Nanobody design against COG1872

Target, COG1872 from a hydrothermal vent metagenome (possibly one domain of the protein): MQREKSSHSDSPTKNYLSPAPDKAGIYLKVILQPGASKEMIVGPYQGSLKVKVNSRPVEGAANKNLVALISKSMHVAKSSIVIKQGKTSRSKVLLIKGITMNEADKYIDAVIAKSNR

Starting nanobody: QVQLQESGGGTVQPGGSLKLSCSAAPEPGWNILDMGWFRQAPGQEREFVAGIYWDDGETYYADSVKGRFTISRDNAMNAVYLQMNSVKAEDTAVYYCAAVLWSRRGDIITIRYYWGQGTQVTVSS

Predicted complex (target, then binder):
Amino acid sequence: MQREKSSHSDSPTKNYLSPAPDKAGIYLKVILQPGASKEMIVGPYQGSLKVKVNSRPVEGAANKNLVALISKSMHVAKSSIVIKQGKTSRSKVLLIKGITMNEADKYIDAVIAKSNR
Amino acid sequence: QVQLQESGGGTVQPGGSLKLSCSAAPEPGWNILDMGWFRQAPGQEREFVAGIYWDDGETYYADSVKGRFTISRDNAMNAVYLQMNSVKAEDTAVYYCAAVLWSRRGDIITIRYYWGQGTQVTVSS
């Protein structure tokens, strides 16, 4: 039984995005880099999106700051972002409602490109 | 490897009811993130019907089935159910169970999608 939607359309830079079943949302894999002086989306890292935060990743402050950063970067309300797995871990799975795979991909690419300038 | 076991399909009259079941047997280290149902009628693309997020049990539905279909789960049995009420001719389709699973190994998270073989639902007089 085939497990993935399309293995031929997946790229290493997009392994951090997966569609949610209703097409009205996406799953985003995140890995946090704690103790950073600036909070920012860094880029792909081992199949996740690496994000710098200035709090420890197991604390509520890190989760709140992560949600705020993602909300701003992807132009969705904070209430549309739910940490589904990894609330006390560096590696997290976020559900982001109200955004398509294409929109998320474009917004993330834009943020990464701006950070590299 | 995950097996999805679907059951409950059959023939039902318009206005009637039918209940579909699906169970998952994830391999050790794999956990359910989401489960739900899709359907495909002849000559049409597969479409989403209903889903349930595994962490909190929140349900969500396609507009075409809201108020008529109810998705539910048995957490202990890794099972999801679709109660189909007030069925219409346009509900005739093969219904596929779907599961989104995740696993963690250190800092690496893997997400995989799985489909059942499908069960036929036919709405006819």

The site spans target strands carrying Tyr27, Lys29, Lys84 and Ser91 to Val93, along with loops around Pro21 and Arg90. The nanobody meets it with all three CDRs and part of its framework. Numbering is sequential along each chain, with no antibody scheme applied. Every structure and effect described here comes from computational prediction, not measurement. Each step makes one binder mutation in the working design, the best so far, and is compared with it.

In the first step, D55E renders the binder far less potent in the prediction. Asp55 in CDR2 lies against the target's Lys84 and forms a salt bridge with it, while the glutamate variant cannot be placed reliably. The charge is unchanged, so the extra length may be the problem.

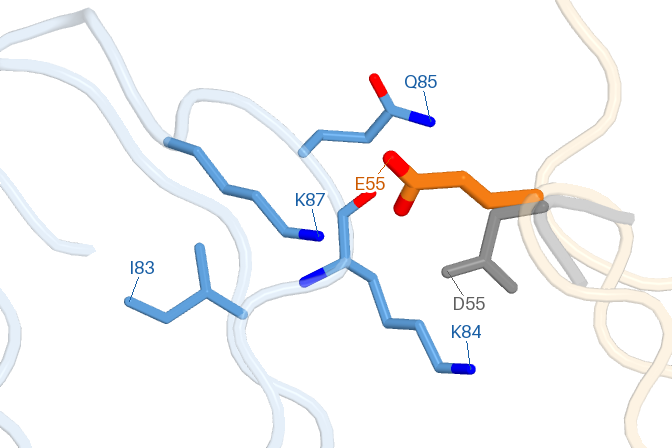
D55E near target Lys84 and Gln85, with the old side chain gray, the new one orange and target residues blue. Here and below, any dashes link polar atoms that lie close in one sampled model; the text goes by what most predictions agree on, which may be fewer bonds.

The modelled consequence of R112Q is a gain in complex formation. Neither arginine nor glutamine at this CDR3 position touches the target consistently, and the binder's Val100 and Tyr113 lose their packing on Pro21 and Pro19 respectively. The contacts do not explain the gain. Gln112 joins the working design.

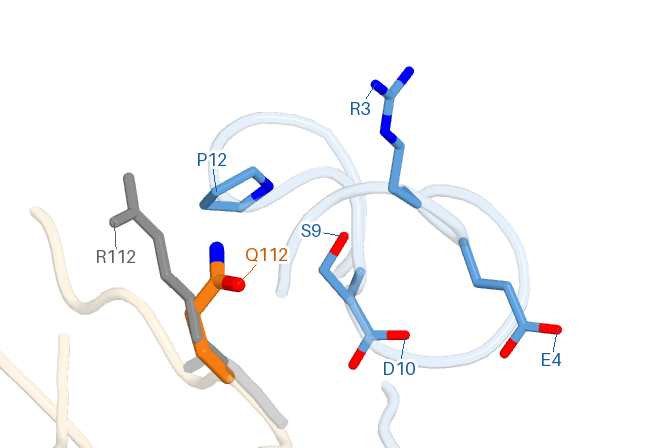
R112Q with target Arg3, Glu4 and Asp10.

For the D34S variant, predicted affinity declines. Asp34 in CDR1 hydrogen bonds to the target's Tyr27 and rests against Pro21. Serine keeps the bond but no longer reaches the proline. The binder's Val100 and Tyr113 regain their proline contacts, which apparently does not compensate.

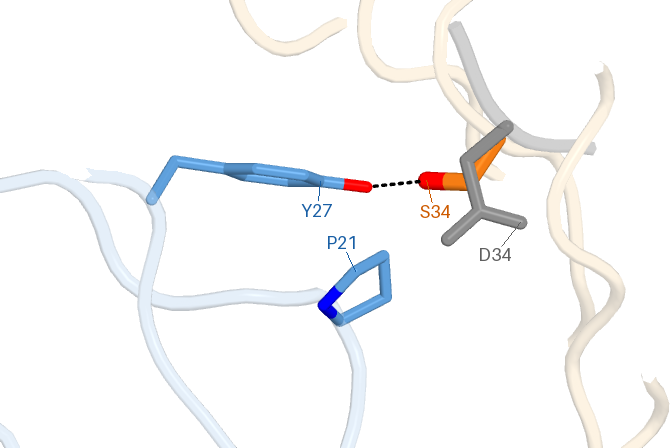
D34S with target Pro21 and Tyr27.

Per the model, Y113W probably enhances recognition of the target. Tyr113 in CDR3 hydrogen bonds to the backbone of the target's Pro19. Tryptophan keeps that bond and also lies across Pro19, Ala20 and Pro21, a nonpolar stretch that plausibly suits its broader ring. Trp113 is carried forward.

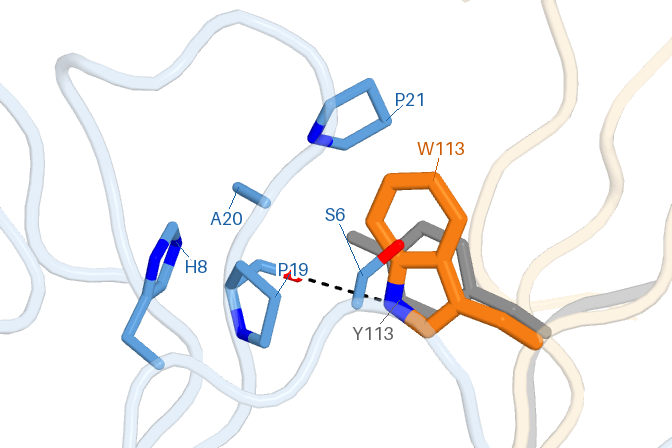
Y113W with target Pro19, Ala20 and Pro21.

L33F is likely a major setback for predicted binding. Leu33 in CDR1 sits against the target's Tyr27, and with phenylalanine the model finds no convincing docked arrangement. A rigid ring may not fit the space that leucine fills.

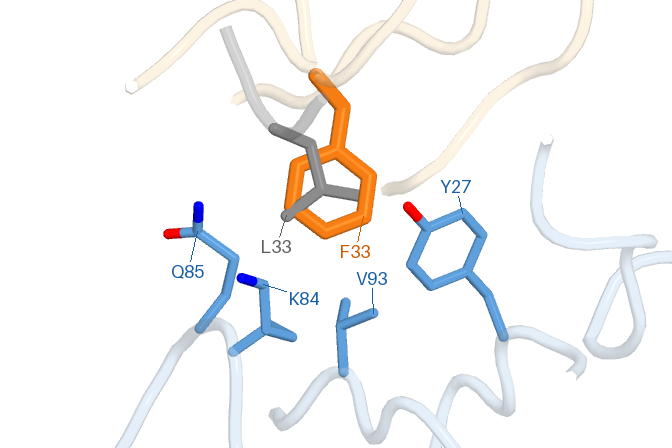
L33F with target Tyr27, Lys84 and Val93.

In the calculation, E58N appears to be neutral for binding. Glu58 in CDR2 forms a salt bridge with the target's Lys97, whereas asparagine has no lasting contact. This ion pair seems to contribute little, perhaps because water competes for it. The working design keeps Glu58.

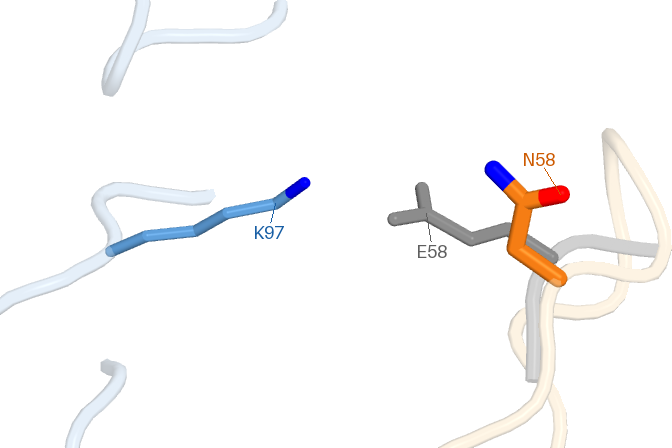
E58N with target Lys97.

W113D leaves the binder much less potent, as modelled. The tryptophan's cover over the target's Pro19 to Pro21 and its backbone hydrogen bond give way to an uncertain placement of the whole binder. A small, charged side chain is presumably a poor match for this nonpolar surface.

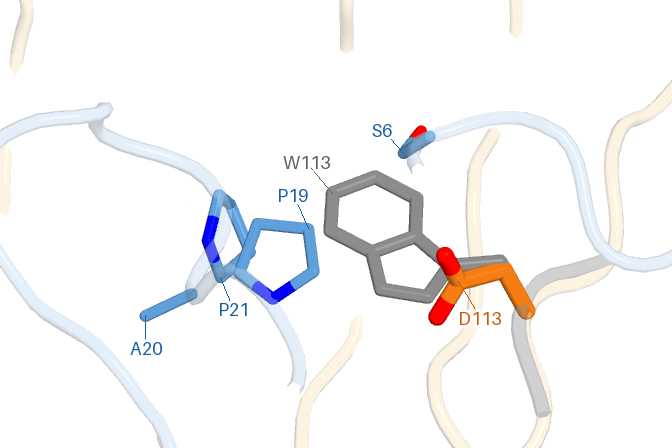
W113D overlaid on the earlier design's pose, with target Pro19, Ala20 and Pro21.

W113Q brings a large loss in predicted complex formation. Glutamine is uncharged and can donate a hydrogen bond, yet it holds neither the bond to the target's Pro19 nor the packing along that stretch. Together with the aspartate result, this suggests the position needs a broad ring.

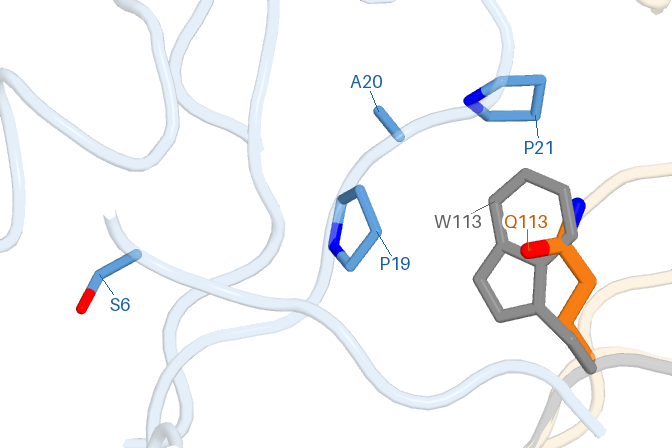
W113Q with target Pro19, Ala20 and Pro21.

With L33I, computed affinity falls sharply. Isoleucine still touches the target's Tyr27, as leucine does, but the binder's Asp56 loses its salt bridge to Lys84. The two side chains are the same size, so branching closer to the backbone may disturb how the neighboring loops sit.

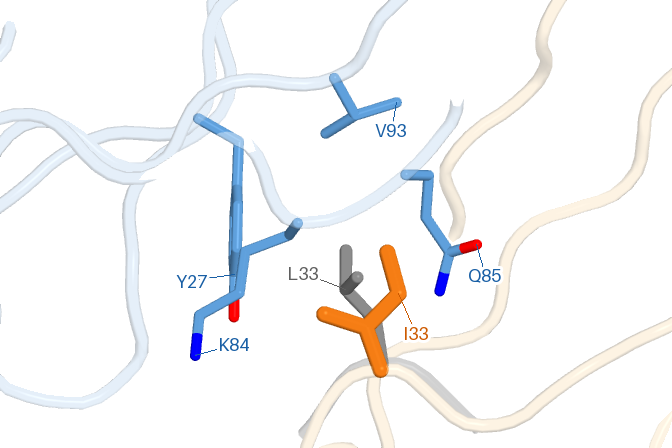
L33I with target Tyr27, Lys84 and Val93.

Y114W probably leaves recognition intact, according to the model. Tyr114 in CDR3 only grazes the target's Gln2, and tryptophan makes no consistent contact, so the larger ring seems to have nothing to engage. Tyr114 stays in the working design.

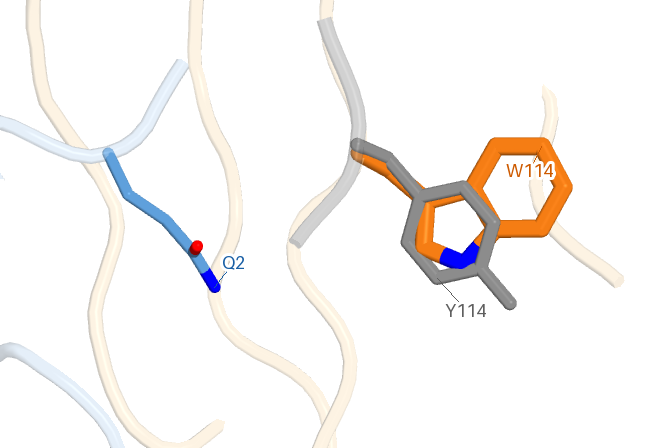
Y114W with target Gln2.

D55W is expected to be a severe setback. Tryptophan still lies against the target's Lys84 but cannot form the aspartate's salt bridge. With glutamate also faring badly, the position appears to need both negative charge and short reach.

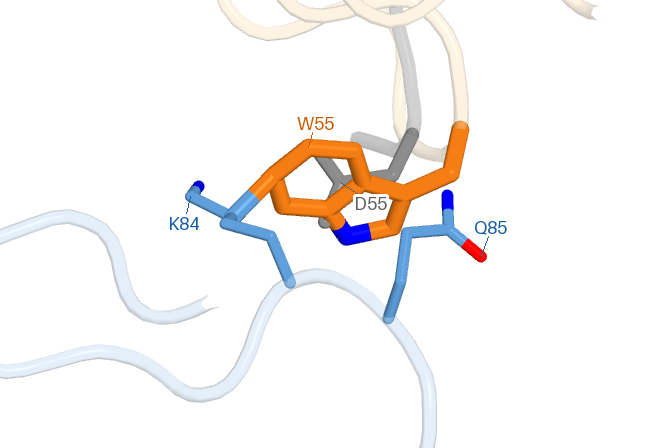
D55W with target Lys84 and Gln85.

In the prediction, R104Y appears to compromise binding heavily. Arg104 in CDR3 hydrogen bonds to the target's Ser89 and Ser91, including the Ser91 backbone, whereas tyrosine merely rests on Ser91. Arginine's flexible reach and fan of hydrogen bond donors probably suit this polar patch in a way the ring cannot.

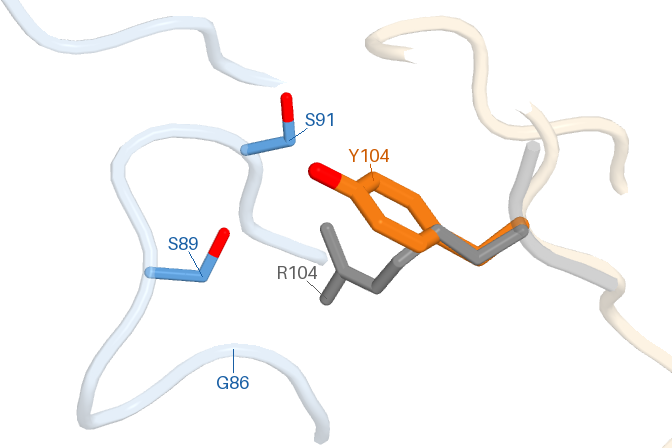
R104Y with target Gly86, Ser89 and Ser91.

D56L makes the binder less potent in the model. This CDR2 position trades a salt bridge to the target's Lys84 for nonpolar contact with Val82. The binder's Tyr53 also comes off Lys84, while Leu33 gains packing and a backbone hydrogen bond there. The new contacts seem not to repay the loss of the ion pair and the ring contact.

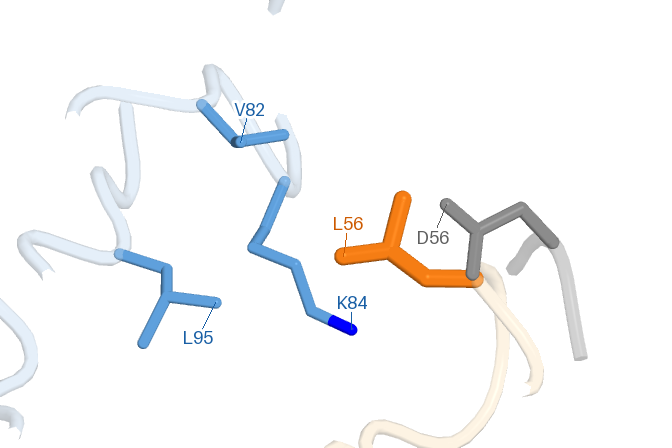
D56L with target Val82, Lys84 and Leu95.

For L33W, the computed result is a large loss in complex formation. Where leucine nestles against the target's Tyr27, tryptophan leaves the binder without a dependable position. As with phenylalanine, the ring is probably the wrong size and shape for the space.

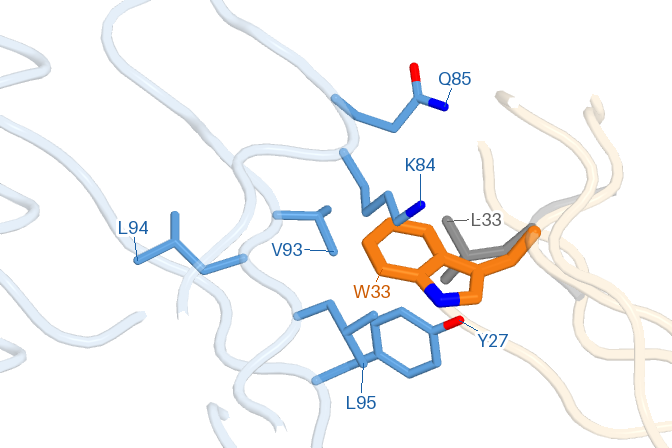
L33W overlaid on the earlier design's pose, with target Tyr27, Val93 and Leu95.

The predicted affinity of the D107W variant declines. Asp107 in CDR3 touches the target's Ile31 and forms a salt bridge with Arg90. Tryptophan keeps the Ile31 contact and makes a backbone hydrogen bond to Ser91, but the bridge is gone. Charge pairing seems more useful here than bulk.

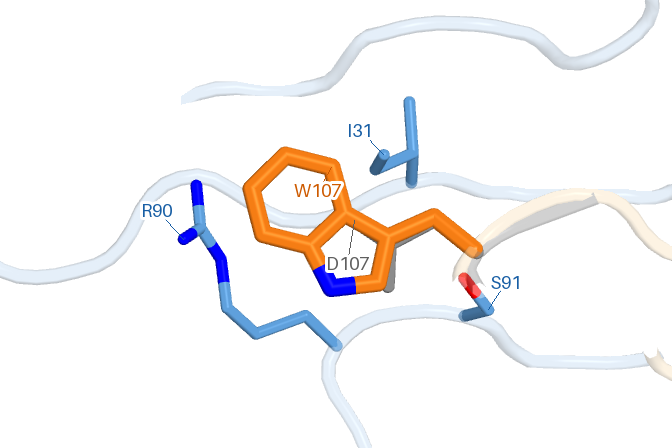
D107W with target Ile31, Arg90 and Ser91.

The model indicates that Y114L probably enhances recognition. Tyrosine's faint contact with the target's Gln2 disappears, and leucine makes no regular contact of its own. The interface offers no explanation, though an indirect effect on CDR3 shape is possible. Leu114 enters the working design.

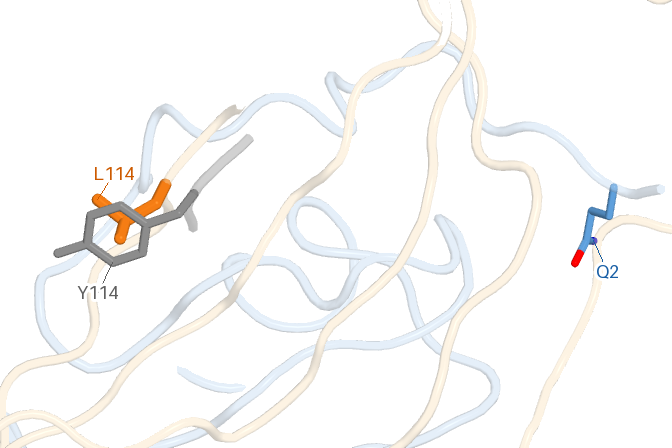
Y114L with target Gln2.

Y53H is likely a setback for modelled binding. Tyr53 in CDR2 presses against the target's Lys84 and Leu95, while histidine only brushes these and Tyr27. The binder's Val100 also loses contact with Pro21. The smaller, more polar ring probably covers the leucine and the lysine's hydrocarbon stem less well.

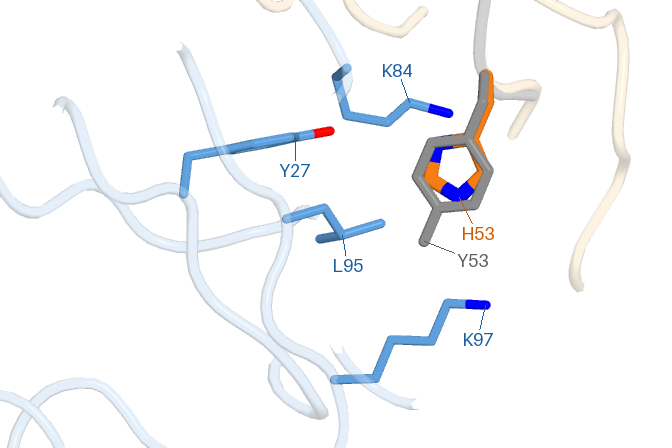
Y53H with target Tyr27, Lys84 and Leu95.

By the calculation, L33E appears to compromise binding severely. Leu33 now lies against both Tyr27 and Val93 of the target, and the glutamate variant has no trustworthy bound arrangement. Burying a charge between these largely nonpolar side chains is probably costly.

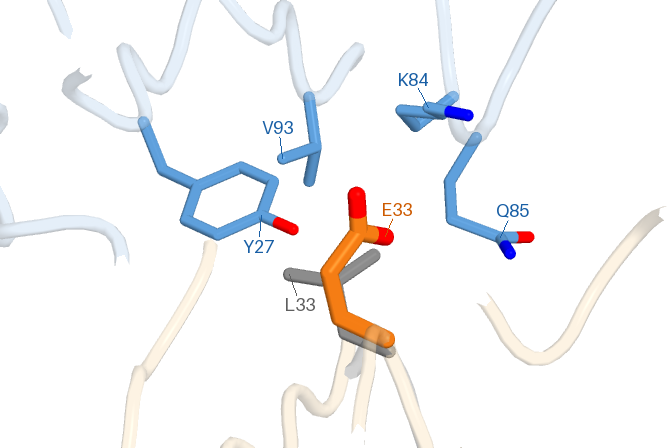
L33E overlaid on the earlier design's pose, with target Tyr27, Lys84 and Val93.

The best design overall carries R112Q, Y113W and Y114L. It is predicted to bind far better than the starting nanobody, and its interface is modelled with confidence.

Final sequence: QVQLQESGGGTVQPGGSLKLSCSAAPEPGWNILDMGWFRQAPGQEREFVAGIYWDDGETYYADSVKGRFTISRDNAMNAVYLQMNSVKAEDTAVYYCAAVLWSRRGDIITIQWLWGQGTQVTVSS

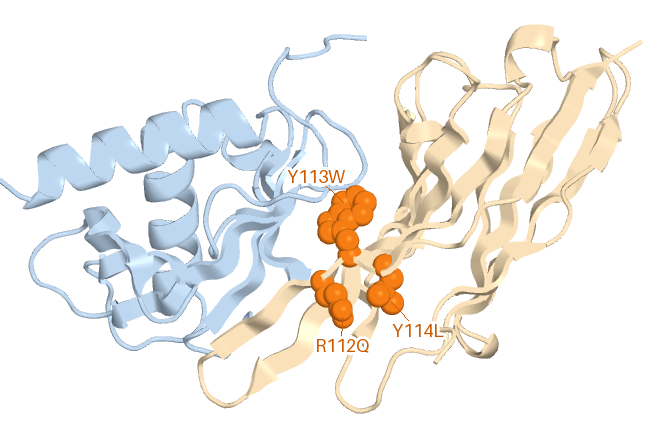
The final complex, with the target pale blue, the binder pale orange and the side chains that differ from the start as orange spheres.

The predictions favor a binder that covers the target's Pro19 to Pro21 with a broad ring, ideally Trp113, and fits Leu33 against Tyr27 and Val93. Aspartate and glutamine fare badly at 113, as do rings, isoleucine and glutamate at 33. Asp34 is preferred over serine beside the target's Tyr27 and Pro21. Around the target's Lys84, the model favors Asp55 and Asp56 for their charge and Tyr53 for its full-sized ring, and even lengthening Asp55 to glutamate is costly. The target's Ser89 to Ser91 segment is best met by the hydrogen bonds of Arg104 and the salt bridge of Asp107, and aromatic replacements at either position are to be avoided.

The binder's Glu58 appears dispensable despite its salt bridge. Gln112 and Leu114 are favored without steadily touching the target, for reasons the contacts leave open. Other binder contacts, including Ile109 and Ile111 against the target's Lys29 and Val93, and framework Phe38 and Phe48 against Pro21, are present in the final model, but their side chain preferences remain untested.